Side chain replacements in a nanobody against a Telluria protein

The target is a pyridoxamine 5'-phosphate oxidase N-terminal domain-containing protein from the Telluria group.

Target sequence: MENISLDKALWVADILHRGKELVLASIRPDGTPHASTMSYANDGLRTYCAISLDSQKAHDIRQHANVAYAINTPYSSWAEIRGVSVDAKASMLHKSDELRQVSDLLLKKYPEFSHVISDTRALPWPGMLFIVLEPLFVSLLDYSKSFGHTEYFSVDPSRLAEVAL

Starting nanobody, numbered sequentially along the chain: EVQLQASGGGLVQPGGSLRLSCAASGITLSRYILSWYRQAPGKQREVVATITRSGFTFYQDSVEGRFTISRDMAKNTVYLQMNSLKPEDTAVYFCNAHKSYINGPDYWGQGTQVTVSS

Predicted starting complex, target first:
């Protein structure tokens, strides 16, 4: 499996930036799958989410950090189909500067959170856990090249640094 | 009407201890995620300790091993036991009760000042 090129990494990062929700696949403690829809923000190829501390996905991630997620774009014809699937490692964030950066990223992408979170300057937000999804492997779906065209990449840490802001 | 009443702050020497209390009326605390936050001048309000409905606890790295969050369901009260206090712990401390879903209601107590100085 080839390492993702800078051009493809930037294109994937743009798809992540423009997407609104991802579908997360996590592993329950009994080994069965769980799928959930989540709001997210990205910095390059890293994605960040706020989840409830009491949620099933928070429990799943504490037991099994290996997750996957998918993002697809809306389309009006098959040639417009674009999507990204990512195999990732989930980590919980604890450091104040990281929590602040994630809060800022999420509020920039979803100003709506300021209407439902009582104090967005509280870090983390009340009742929430901030997580990062670190990419391991990426599948890039691009129907403009052909029906079902898919490219597969590994993600080296050096590439993550080059596309991060 | 929901009220959270935080108390137990004060002036203490480095190495000392304080116990903060947050008594609730109008809600049953067992149905909420309970947290203590603190805010020093010029800083953002940051979590210190959290206890989930199922009893899991989480602590800020700088207080782990020194602070303990607990709750007394009979008294409808959440506590923060603060041991081995340092000048860096000086802040206004706030309790929070948050319903378990992302857009669920939450309530803040009034702040209680903790000052650690010689």
């Amino acid at each position: 499996m080839e390492n993702i090129s800078l051009d493809k990494a930037l294109w994937v990062a743009d798809i992540l930036h423009r997407g609104k929700e991802l579908v997360l696949a996590s592993i329950r403690p009994d080994g069965t799958p769980h799928a959930s829809t989540m709001s997210y923000a990205n910095d390059g190829l890293r994605t960040y989410c706020a989840i409830s501390l009491d949620s099933q996905k928070a429990h799943d991630i504490r037991q099994h950090a290996n997750v996957a997620y998918a993002i697809n774009t809306p389309y009006s014809s098959w040639a417009e189909i674009r999507g990204v699937s990512v195999d990732a490692k989930a980590s919980m964030l604890h450091k104040s500067d990281e929590l602040r950066q994630v809060s800022d990223l999420l509020l920039k992408k979803y100003p709506e959170f300021s209407h439902v979170i009582s104090d967005t300057r509280a870090l983390p937000w009340p009742g929430m856990l901030f997580i990062v999804l670190e990419p391991l492997f990426v599948s890039l779906l691009d129907y403009s090249k052909s029906f079902g065209h898919t490219e597969y990449f590994s993600v080296d840490p050096s590439r993550l640094a080059e596309v991060a802001l | 009407e929901v009220q959270l009443q935080a108390s137990g702050g004060g002036l203490v020497q480095p190495g000392g201890s304080l116990r903060l209390s947050c008594a609730a009326s109008g809600i049953t605390l067992s149905r909420y995620i309970l947290s203590w936050y603190r805010q020093a001048p010029g800083k953002q309000r940051e979590v210190v300790a959290t206890i989930t409905r199922s009893g899991f606890t989480f602590y800020q790295d700088s207080v782990e091993g020194r602070f303990t969050i607990s709750r007394d369901m009979a008294k409808n009260t959440v506590y923060l036991q603060m041991n081995s206090l340092k000048p860096e712990d000086t802040a206004v401390y706030f309790c929070n009760a948050h319903k378990s879903y992302i857009n669920g209601p939450d309530y803040w107590g009034q702040g209680t000042q903790v000052t650690v100085s010689s």

All structures and outcomes here are computed predictions, and experiments might tell a different story.

In round 1, what comes of changing the binder's asparagine 103 to alanine, in CDR3?

Prediction: The variant is about as good a predicted binder as the starting design, which remains the baseline. Both side chains only graze the target's Val116, so the amide of asparagine seems to contribute little.

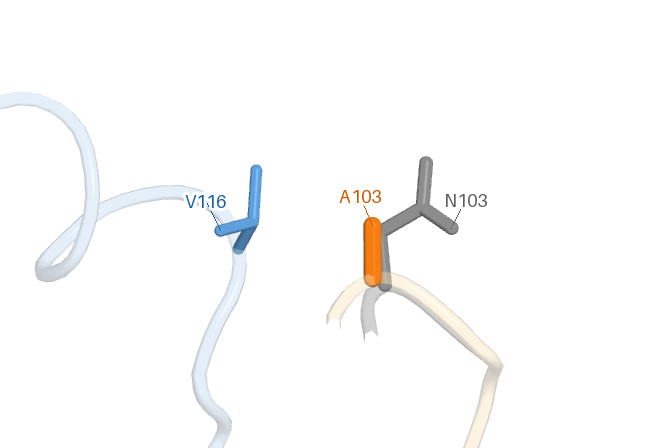
Asparagine 103 to alanine beside the target's Val116, with the old side chain gray, the new one orange and the target blue. Dashes in these pictures mark polar contacts in a single prediction; the text counts only contacts that most of the models share.

How does the binder fare in round 2, with phenylalanine 58 to tyrosine in CDR2 and asparagine 96 to valine in CDR3?

Prediction: It is a far poorer predicted binder, and neither replacement is kept. In the baseline, Phe58 rests against the target's Leu53 and Arg62, while Asn96 just reaches its Pro126. The variant cannot be placed reliably on the target, so there are no new contacts to show which change does the harm.

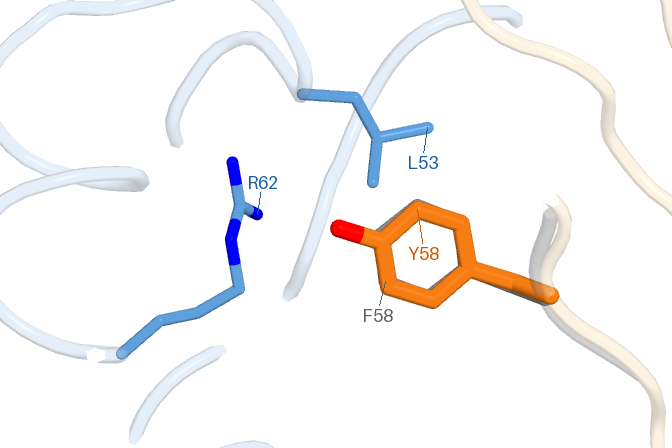
Phenylalanine 58 to tyrosine, overlaid on the baseline pose near the target's Leu53 and Arg62.

Round 3 takes asparagine 96 to arginine and aspartate 106 to threonine, both in the binder's CDR3. What follows?

Prediction: A much poorer predicted binder results, and the baseline stands. Its Asp106 hydrogen bonds to the target's Ser118, whereas the variant has no dependable binding position. A long, charged arginine may fit badly near the target's Pro126, but its effect cannot be separated from that of threonine.

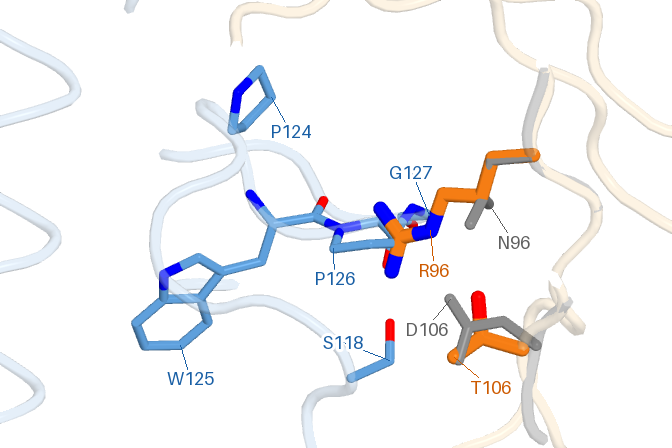
Asparagine 96 to arginine and aspartate 106 to threonine, overlaid on the baseline pose near the target's Ser118 and Pro124 through Gly127.

What about isoleucine 102 to valine with aspartate 106 to asparagine, the CDR3 pair of round 4?

Prediction: This is a poorer predicted binder, and it is set aside. The baseline's Ile102 lies against the target's Met128, and its Asp106 bonds to the target's Ser118. Valine removes a carbon from a hydrophobic contact and asparagine removes a charge. Either could matter, since the variant's placement is too uncertain to show which contacts survive.

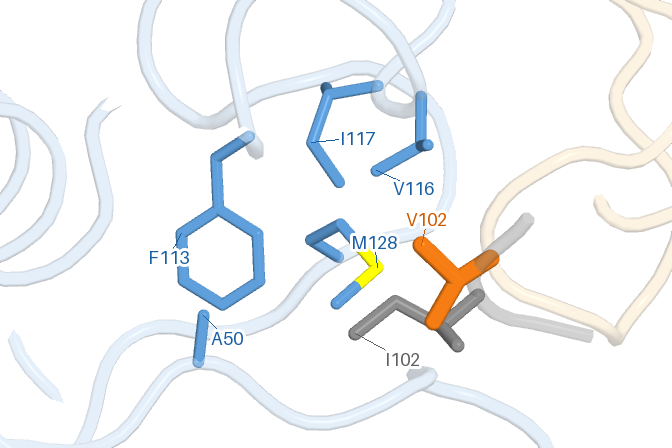
Isoleucine 102 to valine among the target's Phe113, Val116, Ile117 and Met128.

Round 5 moves to the binder's CDR1. What does serine 30 to glycine do?

Prediction: Modelled binding is essentially unchanged, and the baseline keeps serine. Neither residue holds a steady contact with the target. Elsewhere, the binder's Tyr37 gains a hydrogen bond to the backbone of the target's Trp125, and its Ile102 meets the target's Phe113, without any clear benefit.

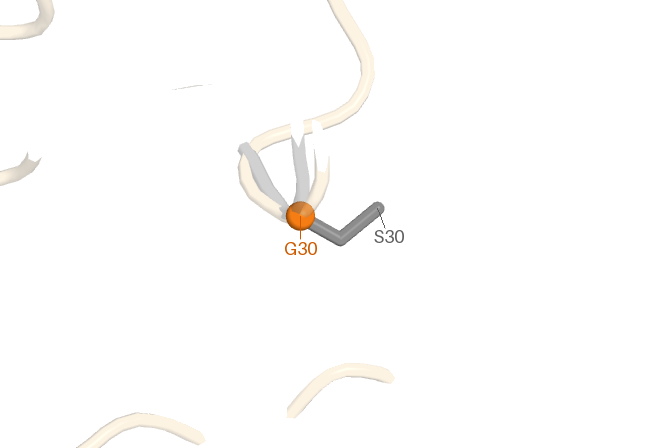
Serine 30 to glycine, with no target residue near enough to draw.

In round 6, how does the binder take phenylalanine 58 to isoleucine together with serine 100 to glutamate in CDR3?

Prediction: It is a comparable predicted binder, and the baseline stays. Ile58 only brushes the target's Leu53 and gives up the ring's contact with its Arg62. Like serine, Glu100 sits against the target's Asp54 and hydrogen bonds to its Ser52. That bond uses the binder's backbone, which may explain why it survives this change of side chain.

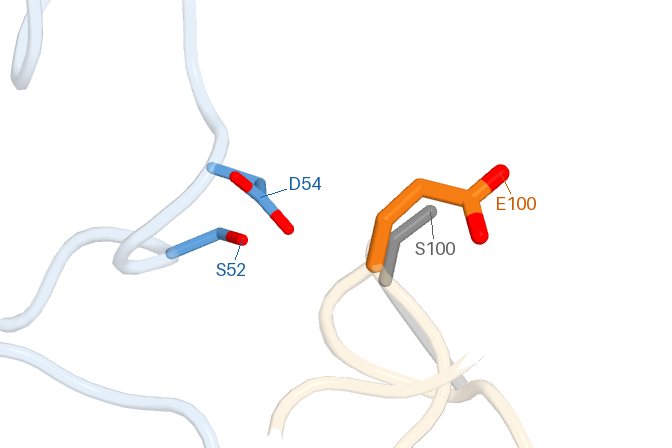
Serine 100 to glutamate beside the target's Ser52 and Asp54.

What happens when round 7 changes the binder's histidine 98 to leucine, in CDR3?

Prediction: The design becomes a far poorer predicted binder, so histidine stays. His98 nestles against the target's Pro126 and Gly127 and hydrogen bonds to the backbone of that proline. With leucine, no convincing complex emerges. Its side chain has neither a flat ring nor a hydrogen bonding group, suggesting that this loop needs more than a greasy partner.

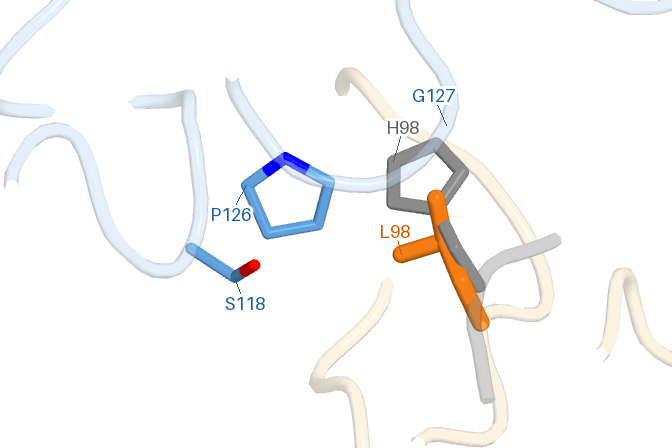
Histidine 98 to leucine near the target's Ser118, Pro126 and Gly127.

Round 8 combines serine 100 to asparagine with aspartate 106 to proline. Where does that leave the binder?

Prediction: It is a much poorer predicted binder, and both replacements are dropped. The original residues bond to the target's Ser52 and Ser118, while the variant finds no trustworthy position. Proline cannot make a side chain hydrogen bond and restricts the backbone, so it may distort CDR3, though asparagine could share the blame.

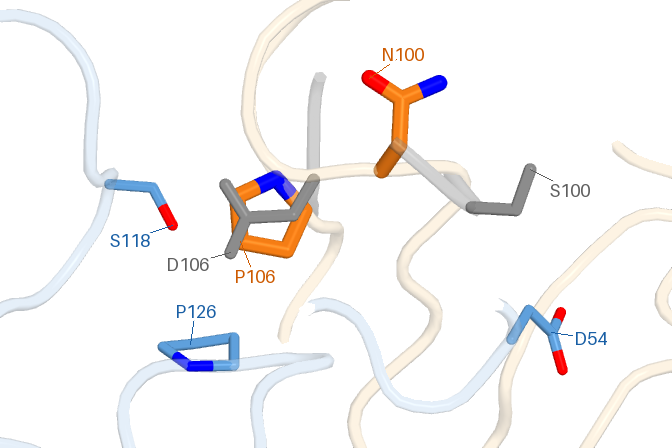
Serine 100 to asparagine and aspartate 106 to proline, with the target's Asp54, Ser118 and Pro126.

Round 9 pairs threonine 52 to isoleucine, in the binder's CDR2, with aspartate 106 to serine. Which way does it go?

Prediction: This is a better predicted binder, and it becomes the baseline. Thr52 only skims the target's Leu53 and Asp54, whereas Ile52 settles against that leucine, a natural hydrophobic match. Ser106 retains the hydrogen bond to the target's Ser118, so that bond needs no negative charge. The gain belongs to the pair, and comes even though the binder's His98 loses its bond to the target's Pro126.

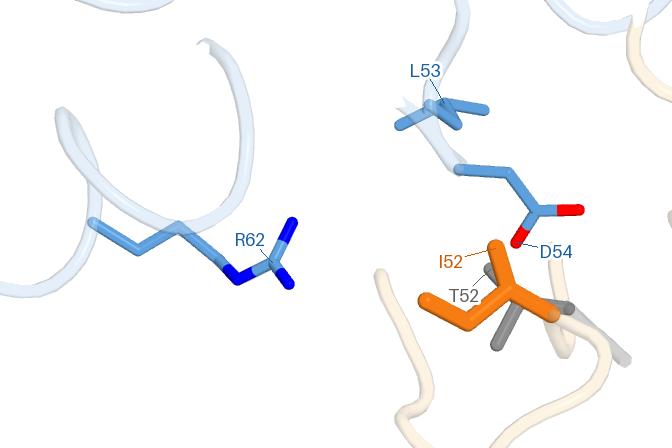
Threonine 52 to isoleucine near the target's Leu53, Asp54 and Arg62.

From this baseline, what do serine 100 to tyrosine and serine 106 to asparagine do to the binder in round 10?

Prediction: They make a far poorer predicted binder, and both serines stay. The bonds to the target's Ser52 and Ser118 cannot be followed in the variant, whose placement is unreliable. Both new side chains are larger, so crowding is plausible. Asn106 also features in the setback of round 4, but again with a companion.

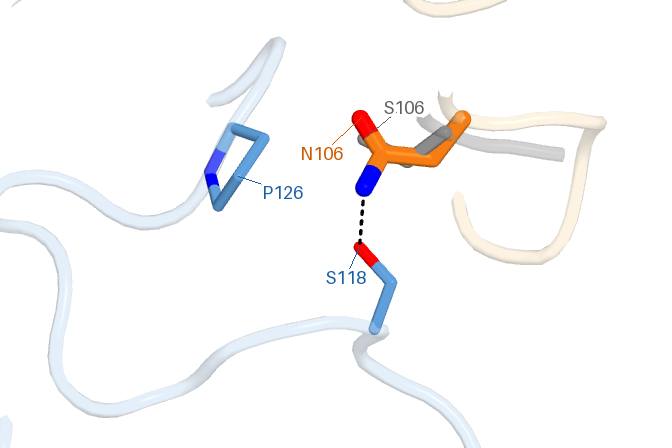
Serine 106 to asparagine beside the target's Ser118 and Pro126.

In round 11, what comes of phenylalanine 58 to tyrosine with asparagine 103 to alanine in the binder?

Prediction: The pair gives a better predicted binder, and both enter the baseline. Tyr58 keeps the ring's contacts with the target's Leu53, Arg62 and Met92 and adds a hydrogen bond to that arginine. Ala103 touches the target's Val116 more lightly than asparagine does, and the binder's Gln44 gains contact with the target's Arg100. Since alanine alone changes little in round 1, the tyrosine hydroxyl is a plausible contributor, although it is not isolated on this baseline.

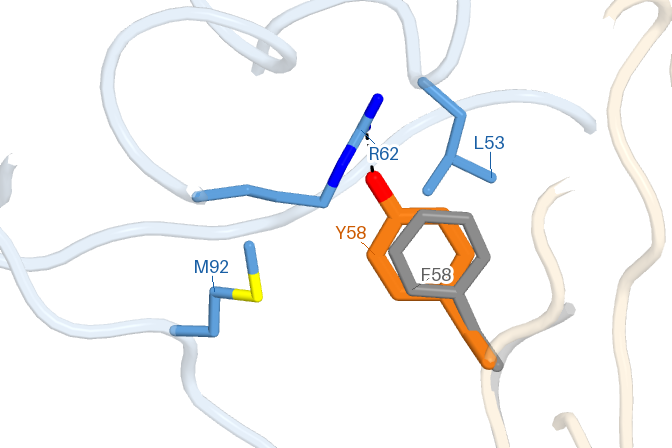
Phenylalanine 58 to tyrosine among the target's Leu53, Arg62 and Met92.

Round 12 changes phenylalanine 56 to tyrosine, nearby in the binder's CDR2. What is the effect?

Prediction: The two designs are about level as predicted binders, and Phe56 stays. Either ring leans on the target's Arg62. Here the hydroxyl adds no hydrogen bond to the target, which may be why it makes little difference.

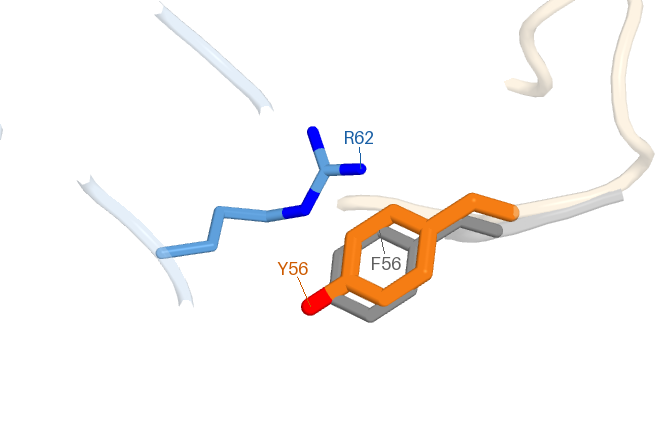
Phenylalanine 56 to tyrosine beside the target's Arg62.

How does the binder respond in round 13 to asparagine 96 to valine plus serine 106 to leucine?

Prediction: It is a much poorer predicted binder, and the baseline holds. No credible arrangement on the target appears. Leucine lacks the hydroxyl that lets serine bond to the target's Ser118, and valine puts a branched, nonpolar group near its Pro126. Either could be responsible.

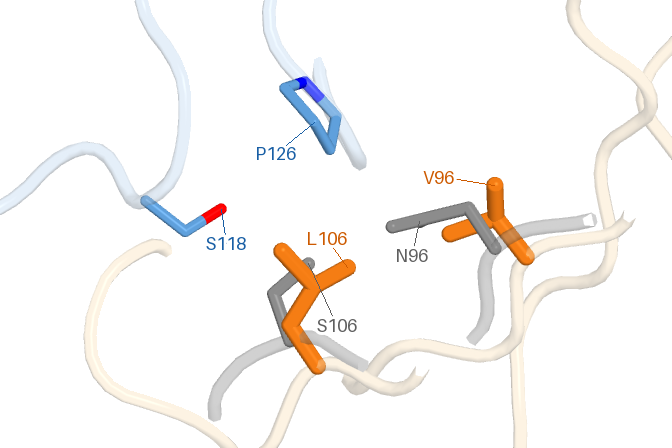
Serine 106 to leucine and asparagine 96 to valine, with the target's Ser118 and Pro126.

Round 14 takes the binder's tyrosine 58 to glutamine and asparagine 96 to valine. What results?

Prediction: The outcome is a far poorer predicted binder, which is discarded. Gln58 makes only glancing contact with the target's Leu53, Arg62, His94 and Leu129, losing the ring's snug fit and its hydrogen bond. The binder's Arg45 gains a salt bridge to the target's Asp119 and contact with its Ala122, without rescuing the design. Val96 grazes the target's Pro126 just as asparagine does, so the contacts do not explain any cost at that position.

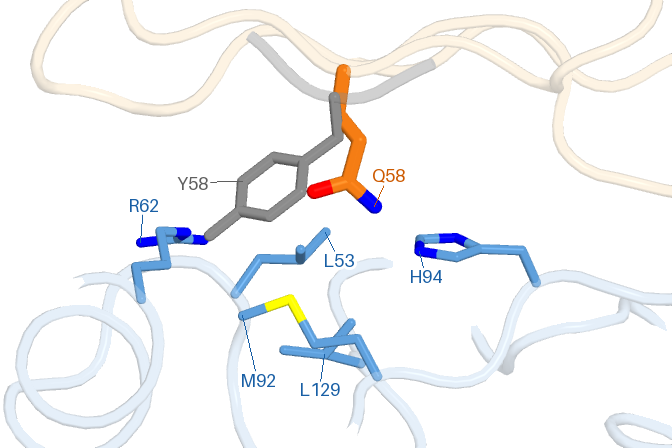
Tyrosine 58 to glutamine among the target's Leu53, Arg62, Met92, His94 and Leu129.

What about tyrosine 58 to phenylalanine with asparagine 96 to glutamate, the binder's replacements in round 15?

Prediction: This too is a far poorer predicted binder, leaving the baseline as it is. The variant's position on the target is uncertain. Phenylalanine lacks the hydroxyl for bonding to the target's Arg62, but earlier baselines accommodate it. Suspicion therefore leans toward the new charge near the target's Pro126.

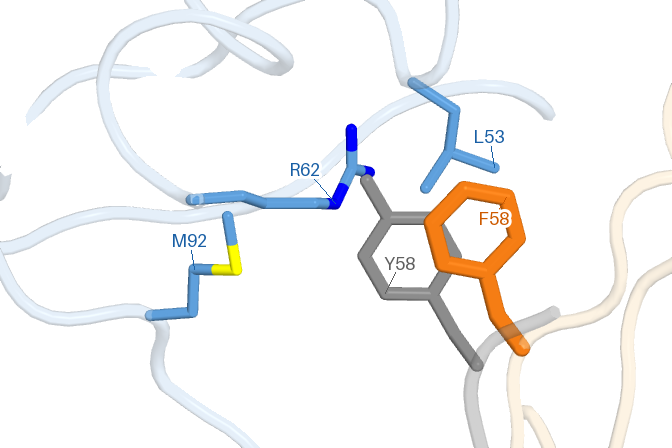
Tyrosine 58 to phenylalanine near the target's Leu53, Arg62 and Met92.

In round 16, what does tyrosine 101 to glycine do in the binder's CDR3?

Prediction: It yields a better predicted binder and becomes the baseline. Tyr101 hardly reaches the target's Ser52, and Gly101 only brushes that serine and the target's Met128. The larger changes lie elsewhere: the binder's His98 recovers its bond to the target's Pro126, its Ile52 meets the target's Asp54, and its Ile102 meets the target's Phe113, while its Gln44 leaves the target's Arg100. Trading a bulky ring for flexible glycine may let the loop settle more closely.

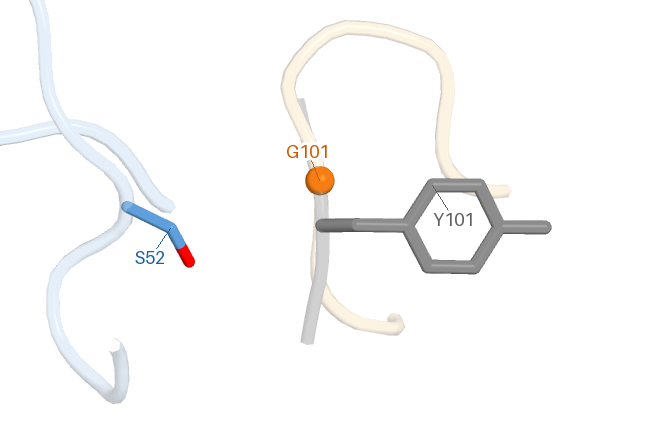
Tyrosine 101 to glycine beside the target's Ser52.

The best design overall carries threonine 52 to isoleucine, phenylalanine 58 to tyrosine, tyrosine 101 to glycine, asparagine 103 to alanine and aspartate 106 to serine. It is a far better predicted binder than the start, with a confidently modelled interface.

Final sequence: EVQLQASGGGLVQPGGSLRLSCAASGITLSRYILSWYRQAPGKQREVVATIIRSGFTYYQDSVEGRFTISRDMAKNTVYLQMNSLKPEDTAVYFCNAHKSGIAGPSYWGQGTQVTVSS

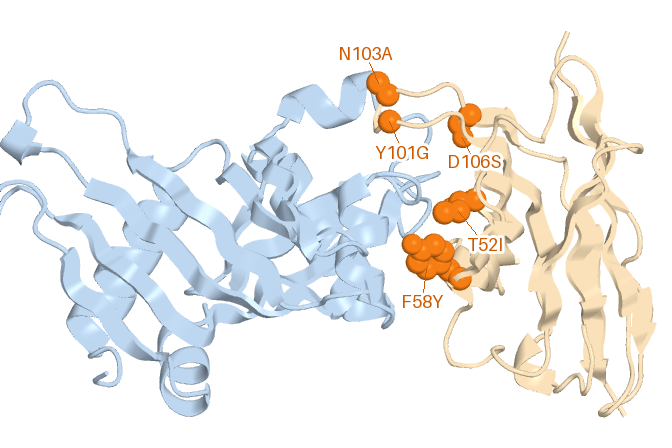
The whole final complex, with the target pale blue, the binder pale orange and side chains that differ from the start as orange spheres.

What, then, does this target want? Around its Leu53, Asp54 and Arg62, the predictions favor a binder with hydrophobic Ile52, either tested ring at 56, and Tyr58, which offers both a ring and a hydrogen bond. The binder's Ile33 and Arg53, never varied, add packing and a salt bridge to the target's Asp54. The framework's Tyr37, Arg45 and Val47, also untested, bond to the target's backbone at Leu123 and Pro124.

In CDR3, the predictions favor His98 against the target's Pro126 and Gly127, and Ile102 in the hydrophobic patch formed by the target's Phe113, Ile117, Trp125 and Met128. They favor glycine at 101 and accommodate small residues at 103 and 106, although the bond to the target's Ser118 is not among the final design's contacts.

They argue against leucine at binder position 98, and more tentatively against replacing Asn96 or putting threonine, asparagine, proline or leucine at 106, since those changes come only in pairs. Every variant lacking Asn96 is a far poorer predicted binder, which suggests that a residue can matter greatly while scarcely touching the target.